User: The target is the exodeoxyribonuclease 7 small subunit of Haemophilus influenzae: MARKPASSQDFETTLVQLENIVTHLENGDLPLEEALKEFEQGVQLAKLGQERLQQAEQRIQILLQKTEDAPLNDYKGNDYEGNA

The starting design is an 82-residue minibinder: MSFPEMEFRLAIAYAKLATLLFKVYRKVLKETGDPNDPMVKKFKKLGEYALEIAEMLMKMVRFDVTYEGVKEFEKVFSQLNQ

Predicted structure:
């Protein structure tokens, strides 16, 4: 069973869902508890989107490293622990 | 969709979400007058987490920047500090 890697369509779906939540909340008609649930979902979608972009950026850094064989500016103090 | 376009759309959508979140937080705090109110606490905790994500997105946008994306994100982000 192959794991589905993140695709541009999967990211697009995440973005569309986040954008829909924003539009729904902009209407301002939700009870506070429902608004809180929508905000929580929106934050989780944004985190997922950020993680996918970070993964794509890391792949770009790896490709640049292989073509130039030089150390990239690898932000010292960025924390790799906790990825996954 | 290109990588800069992906960053731009995500950053804009999230900046709007974070702005709305803090606006609702401020409204609930003002209406209750009680920072210990359960809803105020829930919105505050979520807002603090949202700021952490916004800072990560801000760093990403600055690396693969369209000028318009940075301007919009910084505008919304400065409103969060109000």
């Amino acid at each position: 069973m192959a794991r589905k890697p993140a695709s541009s369509q999967d990211f697009e779906t995440t973005l569309v869902q986040l954008e829909n939540i924003v539009t729904h909340l902009e209407n301002g008609d939700l009870p506070l508890e429902e608004a809180l649930k929508e905000f929580e979902q929106g934050v989780q979608l944004a985190k997922l989107g950020q993680e996918r972009l970070q993964q794509a950026e890391q792949r770009i850094q790896i490709l640049l490293q292989k073509t130039e064989d030089a150390p990239l500016n690898d932000y010292k103090g960025n924390d790799y622990e906790g990825n996954a | 969709m290109s990588f800069p376009e992906m960053e731009f759309r995500l950053a804009i959508a999230y900046a709007k979400l974070a702005t709305l979140l803090f606006k609702v937080y401020r409204k609930v705090l003002k209406e209750t007058g009680d920072p210990n109110d359960p809803m105020v606490k829930k919105f505050k905790k979520l807002g603090e987490y949202a700021l952490e994500i916004a800072e990560m997105l801000m760093k990403m946008v600055r690396f693969d920047v369209t000028y318009e994306g940075v301007k919009e994100f910084e505008k919304v982000f400065s409103q969060l500090n109000q």

Where do they meet?

Model: The binder's first two helices lie along a helical, largely hydrophobic target surface that includes L15, V22, L36, F39, V43 and L53, bordered by charged E19, K47 and E57. All structures and outcomes here are a model's predictions, unverified by measurement.

User: What does I53→W in the binder's second helix do?

Model: Predicted affinity decreases. Tryptophan keeps isoleucine's contact with target K47 and adds Q50, but binder L46 and Y49 both lose target V43. The bulky ring may disturb the packing further along its helix.

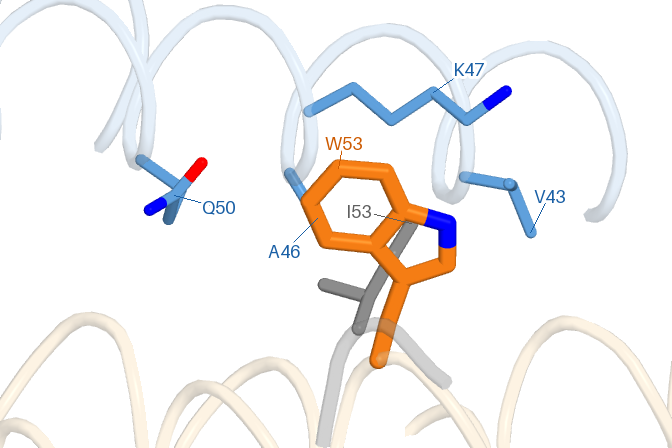
I53→W near target V43, A46, K47 and Q50, with the old side chain gray, the new one orange and target residues blue. These views use one predicted model apiece and draw its polar contacts as dashes; the text follows the consensus of the predictions, so the two can differ.

User: How about L21→A with A50→F?

Model: This mutant is far less likely to bind, by the model, and cannot be placed reliably. Binder L21 originally rests against target F39, while A50 grazes target V43. Either a cavity or crowding could be responsible.

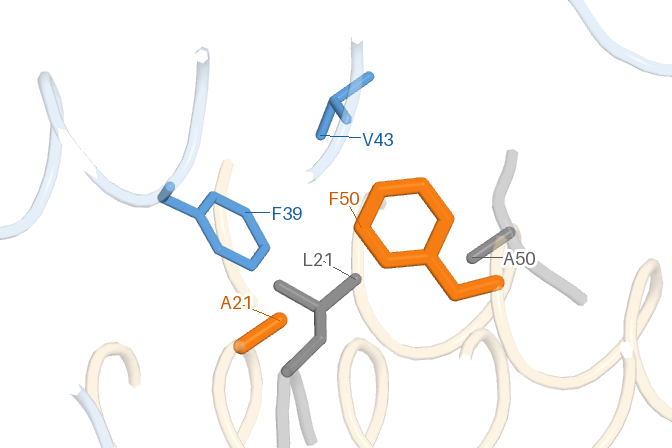
L21→A and A50→F beside target F39 and V43.

User: And M1→K with K42→Y?

Model: Computed binding goes down sharply. Beforehand, binder M1 only brushes target E12, and K42 lies against target L36. The mutant has no dependable bound structure to show which swap does the harm.

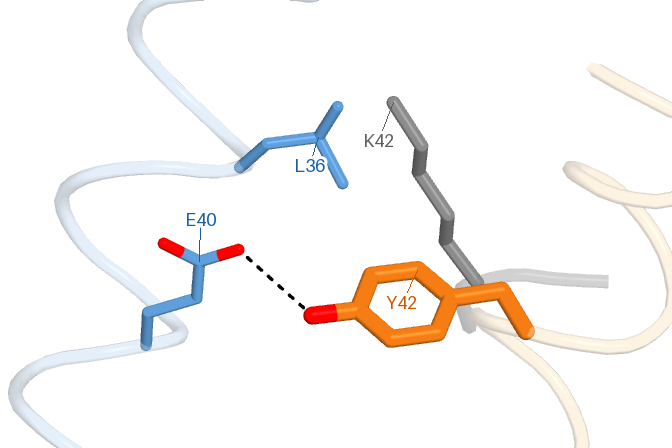
K42→Y with target L36 and E40.

User: What happens with L20→Q and L21→R?

Model: Predicted affinity decreases greatly, leaving the binder's position uncertain. Both first-helix leucines originally touch target F39, with L20 also reaching target L25 and E26. Polar replacements probably suit this greasy patch poorly, though neither swap is isolated.

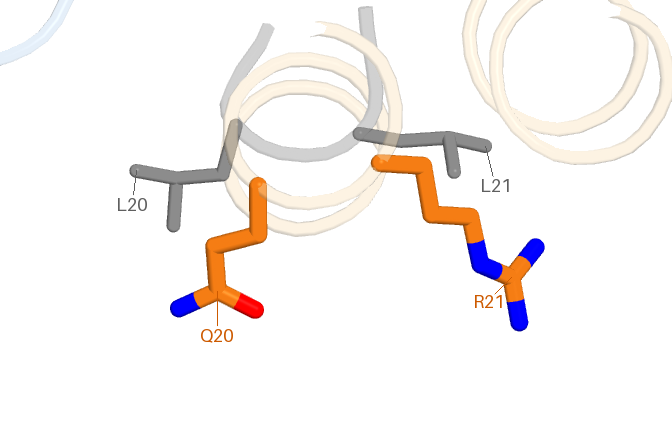
The binder around L20→Q and L21→R.

User: What about R9→F with T19→I?

Model: By the model, binding becomes much less likely, and no convincing complex forms. The swaps remove binder R9's salt bridges to target E12 and E19, while T19 has no stable contact to lose. The missing charge may matter, but so might an effect of isoleucine within the binder.

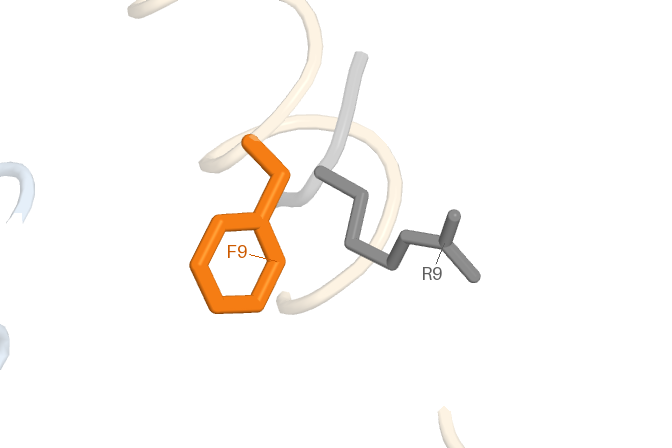
A close view of R9→F.

User: And M1→Y with M60→F?

Model: Computed binding goes down steeply. Binder M60 starts against target Q50 and L53, whereas M1 is peripheral. A rigid ring may fit worse than flexible methionine, but the mutant's placement is too uncertain to tell.

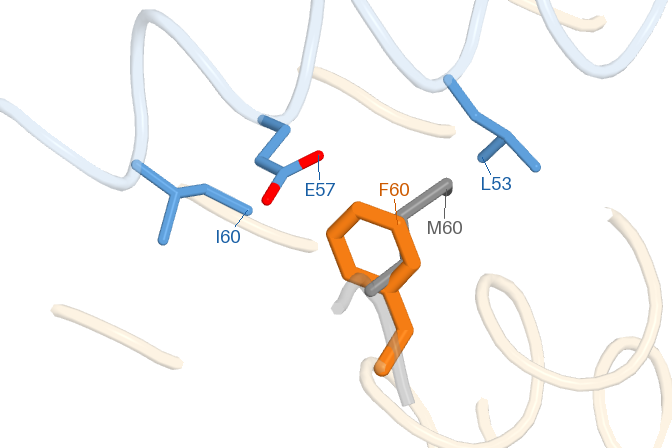
M60→F near target L53, E57 and I60.

User: What do Y14→V and L46→F do?

Model: Predicted affinity increases, and this mutant becomes the working design. At binder position 14, valine keeps target A46 but gives up V43. At 46, phenylalanine keeps target E40 and trades F39 and V43 for L36. Binder I53 also gains target A46, while Y49 loses its hydrogen bond to target K47. Shrinking one side chain and enlarging another may seat the helices better, but the credit belongs to the pair.

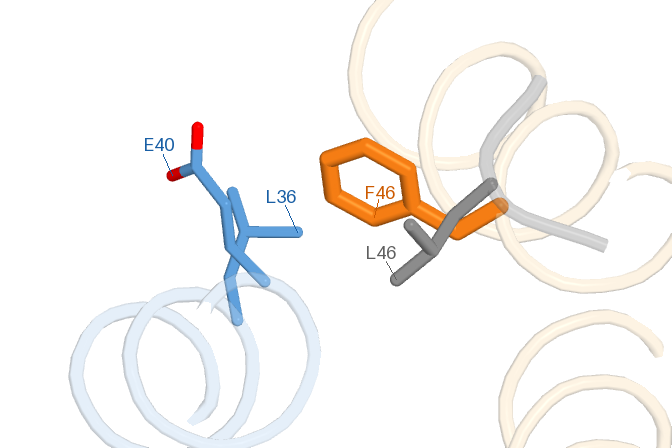
L46→F beside target L36 and E40, with the old binder overlaid on the new pose.

User: From there, what does L57→E do?

Model: It makes binding less likely, by the model. Leucine touches target Q50 and L53, whereas glutamate retains only Q50. A charged group is probably a poor neighbor for the target's leucine.

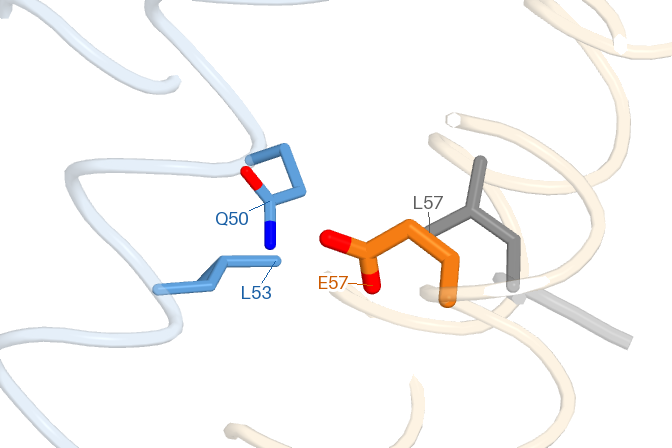
L57→E with target Q50 and L53.

User: How does V65→M fare?

Model: Computed binding goes up slightly, and the swap joins the working design. Neither side chain at this second-helix position holds a steady target contact, and binder M6 loses target L15, so the contacts don't explain the gain.

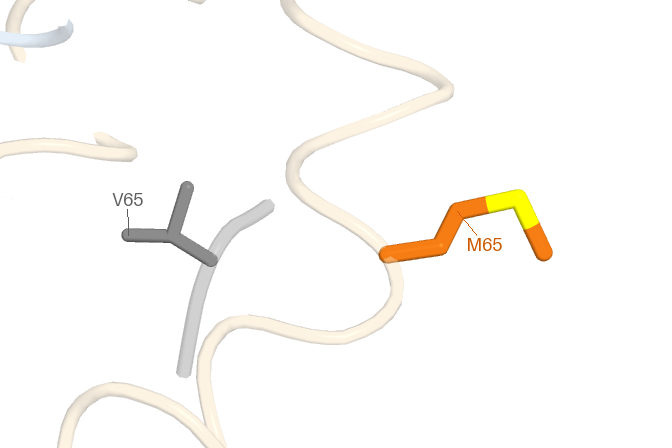
The binder around V65→M.

User: What about R9→F with Y49→E?

Model: Predicted affinity is about unchanged, so neither swap is kept. Binder F9 still touches target L15 but loses arginine's salt bridge to E19. Binder E49 replaces tyrosine's packing against target V43 and K47 with a salt bridge to K47. One bridge may offset the other; at least in this setting, R9 is dispensable.

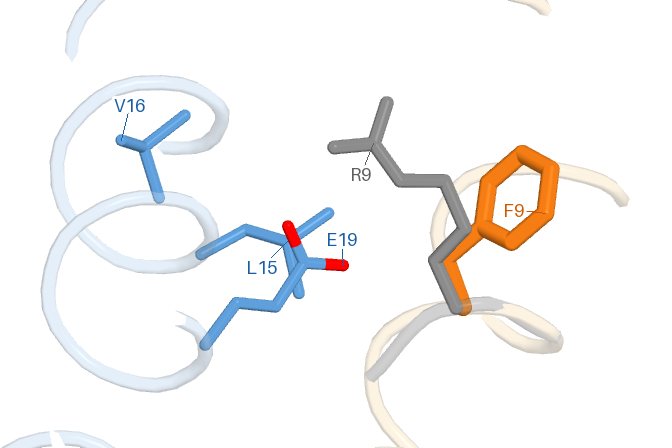
R9→F near target L15, V16 and E19.

User: And K16→H with E74→F?

Model: Computed binding goes down. Histidine touches target V22 just as lysine does, and position 74, on the binder's third helix, has no lasting target contact either way. Binder F3 loses target A56, but the cause of the decline is unclear.

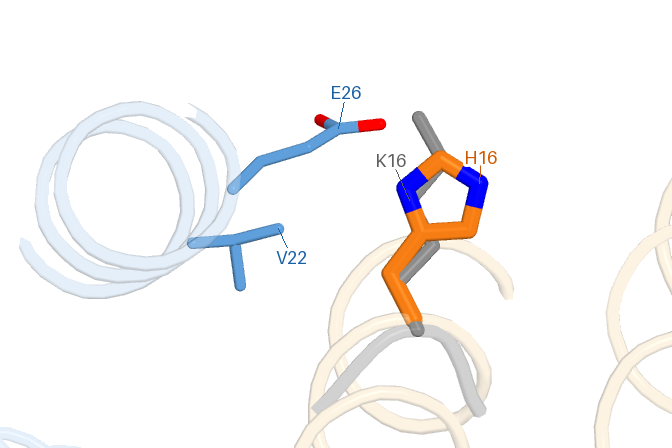
K16→H beside target V22 and E26.

User: What comes of M6→F with M39→W?

Model: The mutant is less likely to bind, by the model. Binder F6 keeps target F11 and adds L15 and L53, while W39 keeps target L32 and L36 and adds E33. However, binder L10 loses target F11. The larger rings may gain their contacts at the expense of the overall fit.

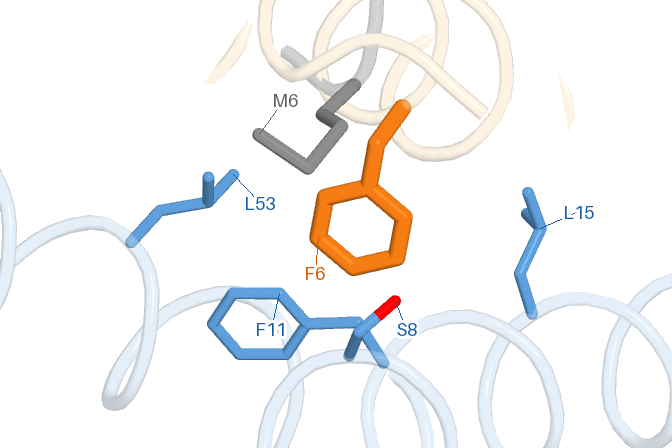
M6→F among target S8, F11, L15 and L53.

User: How about R9→Y with F77→Y?

Model: Predicted affinity decreases sharply, with no trustworthy bound arrangement. Tyrosine cannot reproduce binder R9's salt bridge to target E19. Binder F77 has no steady target contact, so a hydroxyl there might act through the fold. The two effects cannot be separated.

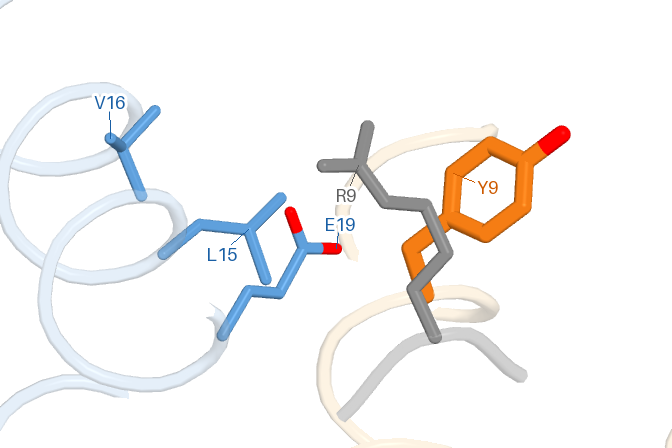
R9→Y near target L15, V16 and E19.

User: What does E74→L do by itself?

Model: Computed binding stays about level, and the working design keeps E74. Neither residue engages the target consistently, which may be why losing the charge matters little.

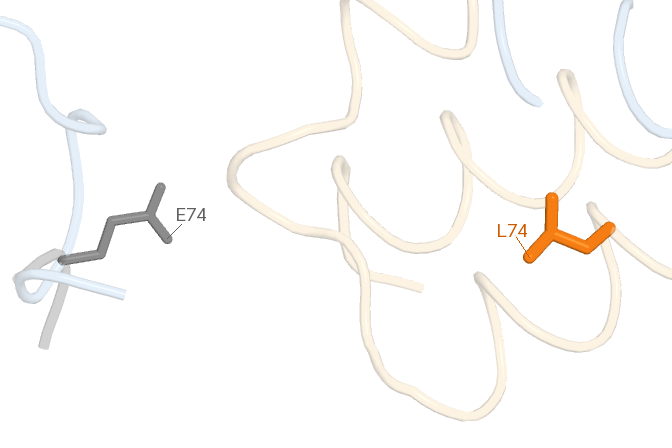
A close view of E74→L.

User: And M39→I?

Model: The model finds it about as likely to bind, so M39 stays. Isoleucine holds target L32 but lets go of L36. Other binder residues also cover that leucine, perhaps cushioning the loss.

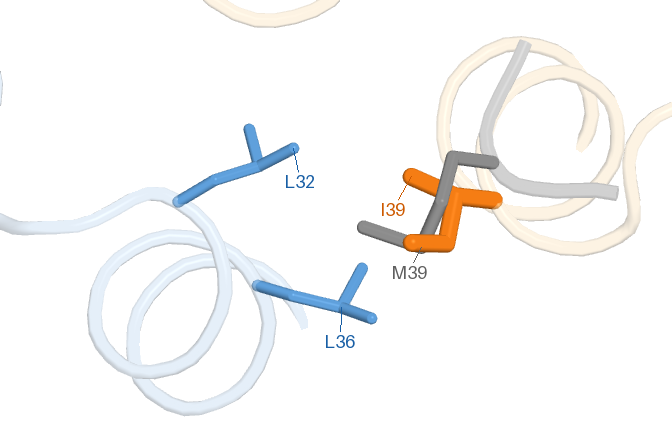
M39→I with target L32 and L36.

User: What happens with A13→W?

Model: Predicted affinity hardly moves, and the swap is not retained. Alanine touches target L18; tryptophan also reaches V22 and E19, hydrogen bonding to the latter. There seems to be room for a ring, but no net reward.

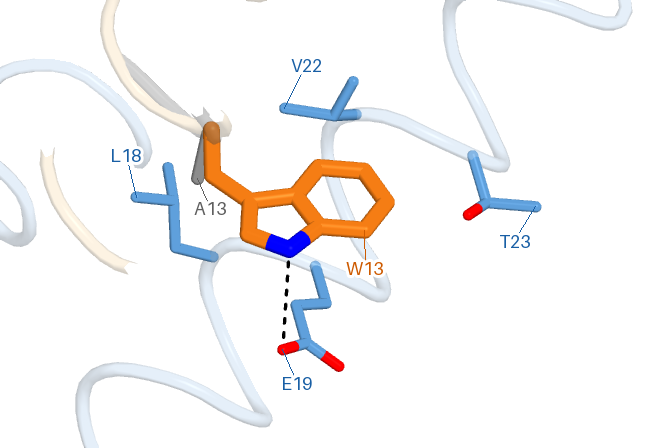
A13→W among target L18, E19, V22 and T23.

User: How does R9→V with M60→Q fare?

Model: Computed binding goes down a long way. Binder V9 keeps target L15 but loses the salt bridge to E19. Binder Q60 keeps target L53 and adds a hydrogen bond to Q50, while binder L10 loses target L53. The new bond may not repay the lost charge pairing and nonpolar packing, though neither swap can be blamed alone.

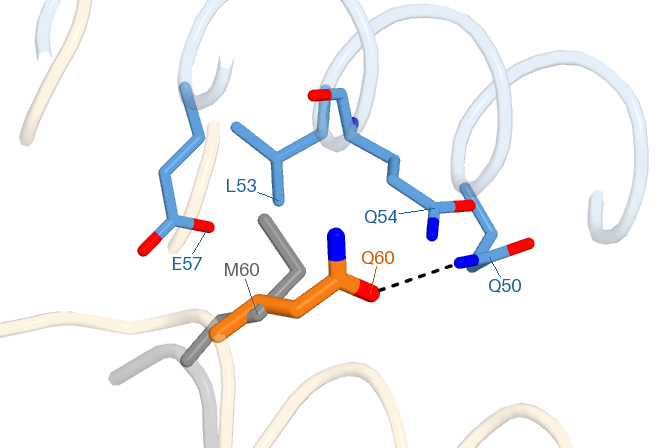
M60→Q near target Q50, L53, Q54 and E57.

User: What about E7→V with F63→E?

Model: Predicted affinity increases slightly, and both swaps enter the working design. Binder position 7 touches target L53 before and after, and valine is plausibly the better partner for leucine. Binder E63 replaces phenylalanine's packing against target E57 with a nearby like charge, which looks unfavorable. The contacts leave the source of the small gain unsettled.

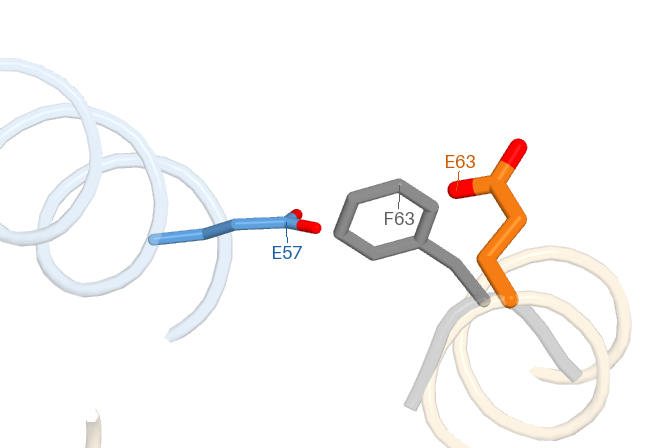
F63→E beside target E57.

User: Which design comes out best overall?

Model: The one carrying E7→V, Y14→V, L46→F, F63→E and V65→M: MSFPEMVFRLAIAVAKLATLLFKVYRKVLKETGDPNDPMVKKFKKFGEYALEIAEMLMKMVREDMTYEGVKEFEKVFSQLNQ

By the model, it is far more likely to bind than the starting design, and its interface is predicted with confidence.

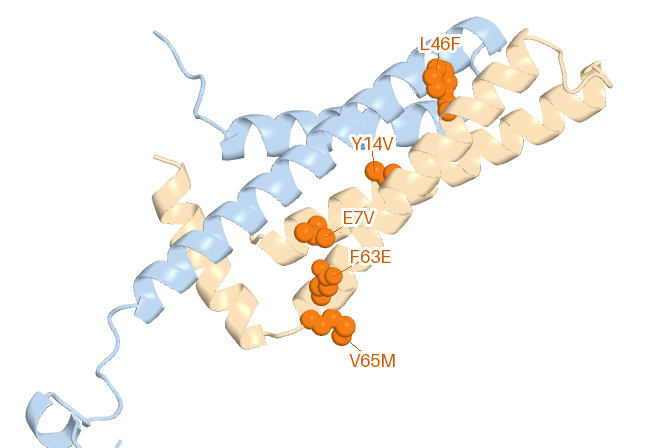
The whole final complex, with the target pale blue, the binder pale orange and side chains that differ from the start as orange spheres.

User: What does this target want from a binder?

Model: The predictions favor a continuous nonpolar face across two helices. Binder L17, L20, L21, V24 and F43 surround target F39, while binder M39 and F43 cover target L32 and L36. At the other end, binder F3, M6, V7, L10 and M60 gather around target L53. Between these patches, a small V14 paired with an aromatic F46 is favored. At the edge, binder R9 pairs with target E19 and is a sensible default, since its replacement is tolerated only in the mutant that also gains a salt bridge to target K47. Binder position 13 accepts alanine or tryptophan, and 39 accepts methionine or isoleucine.

The predictions argue against tryptophan at binder position 53 and glutamate at 57. Less certainly, because the swaps come in pairs, they discourage polar residues at 20 and 21, alanine at 21 with phenylalanine at 50, large rings at 6 and 39, and replacing M60. Extra contacts alone do not reliably raise predicted affinity, so a larger side chain is best judged along with what its neighbors lose.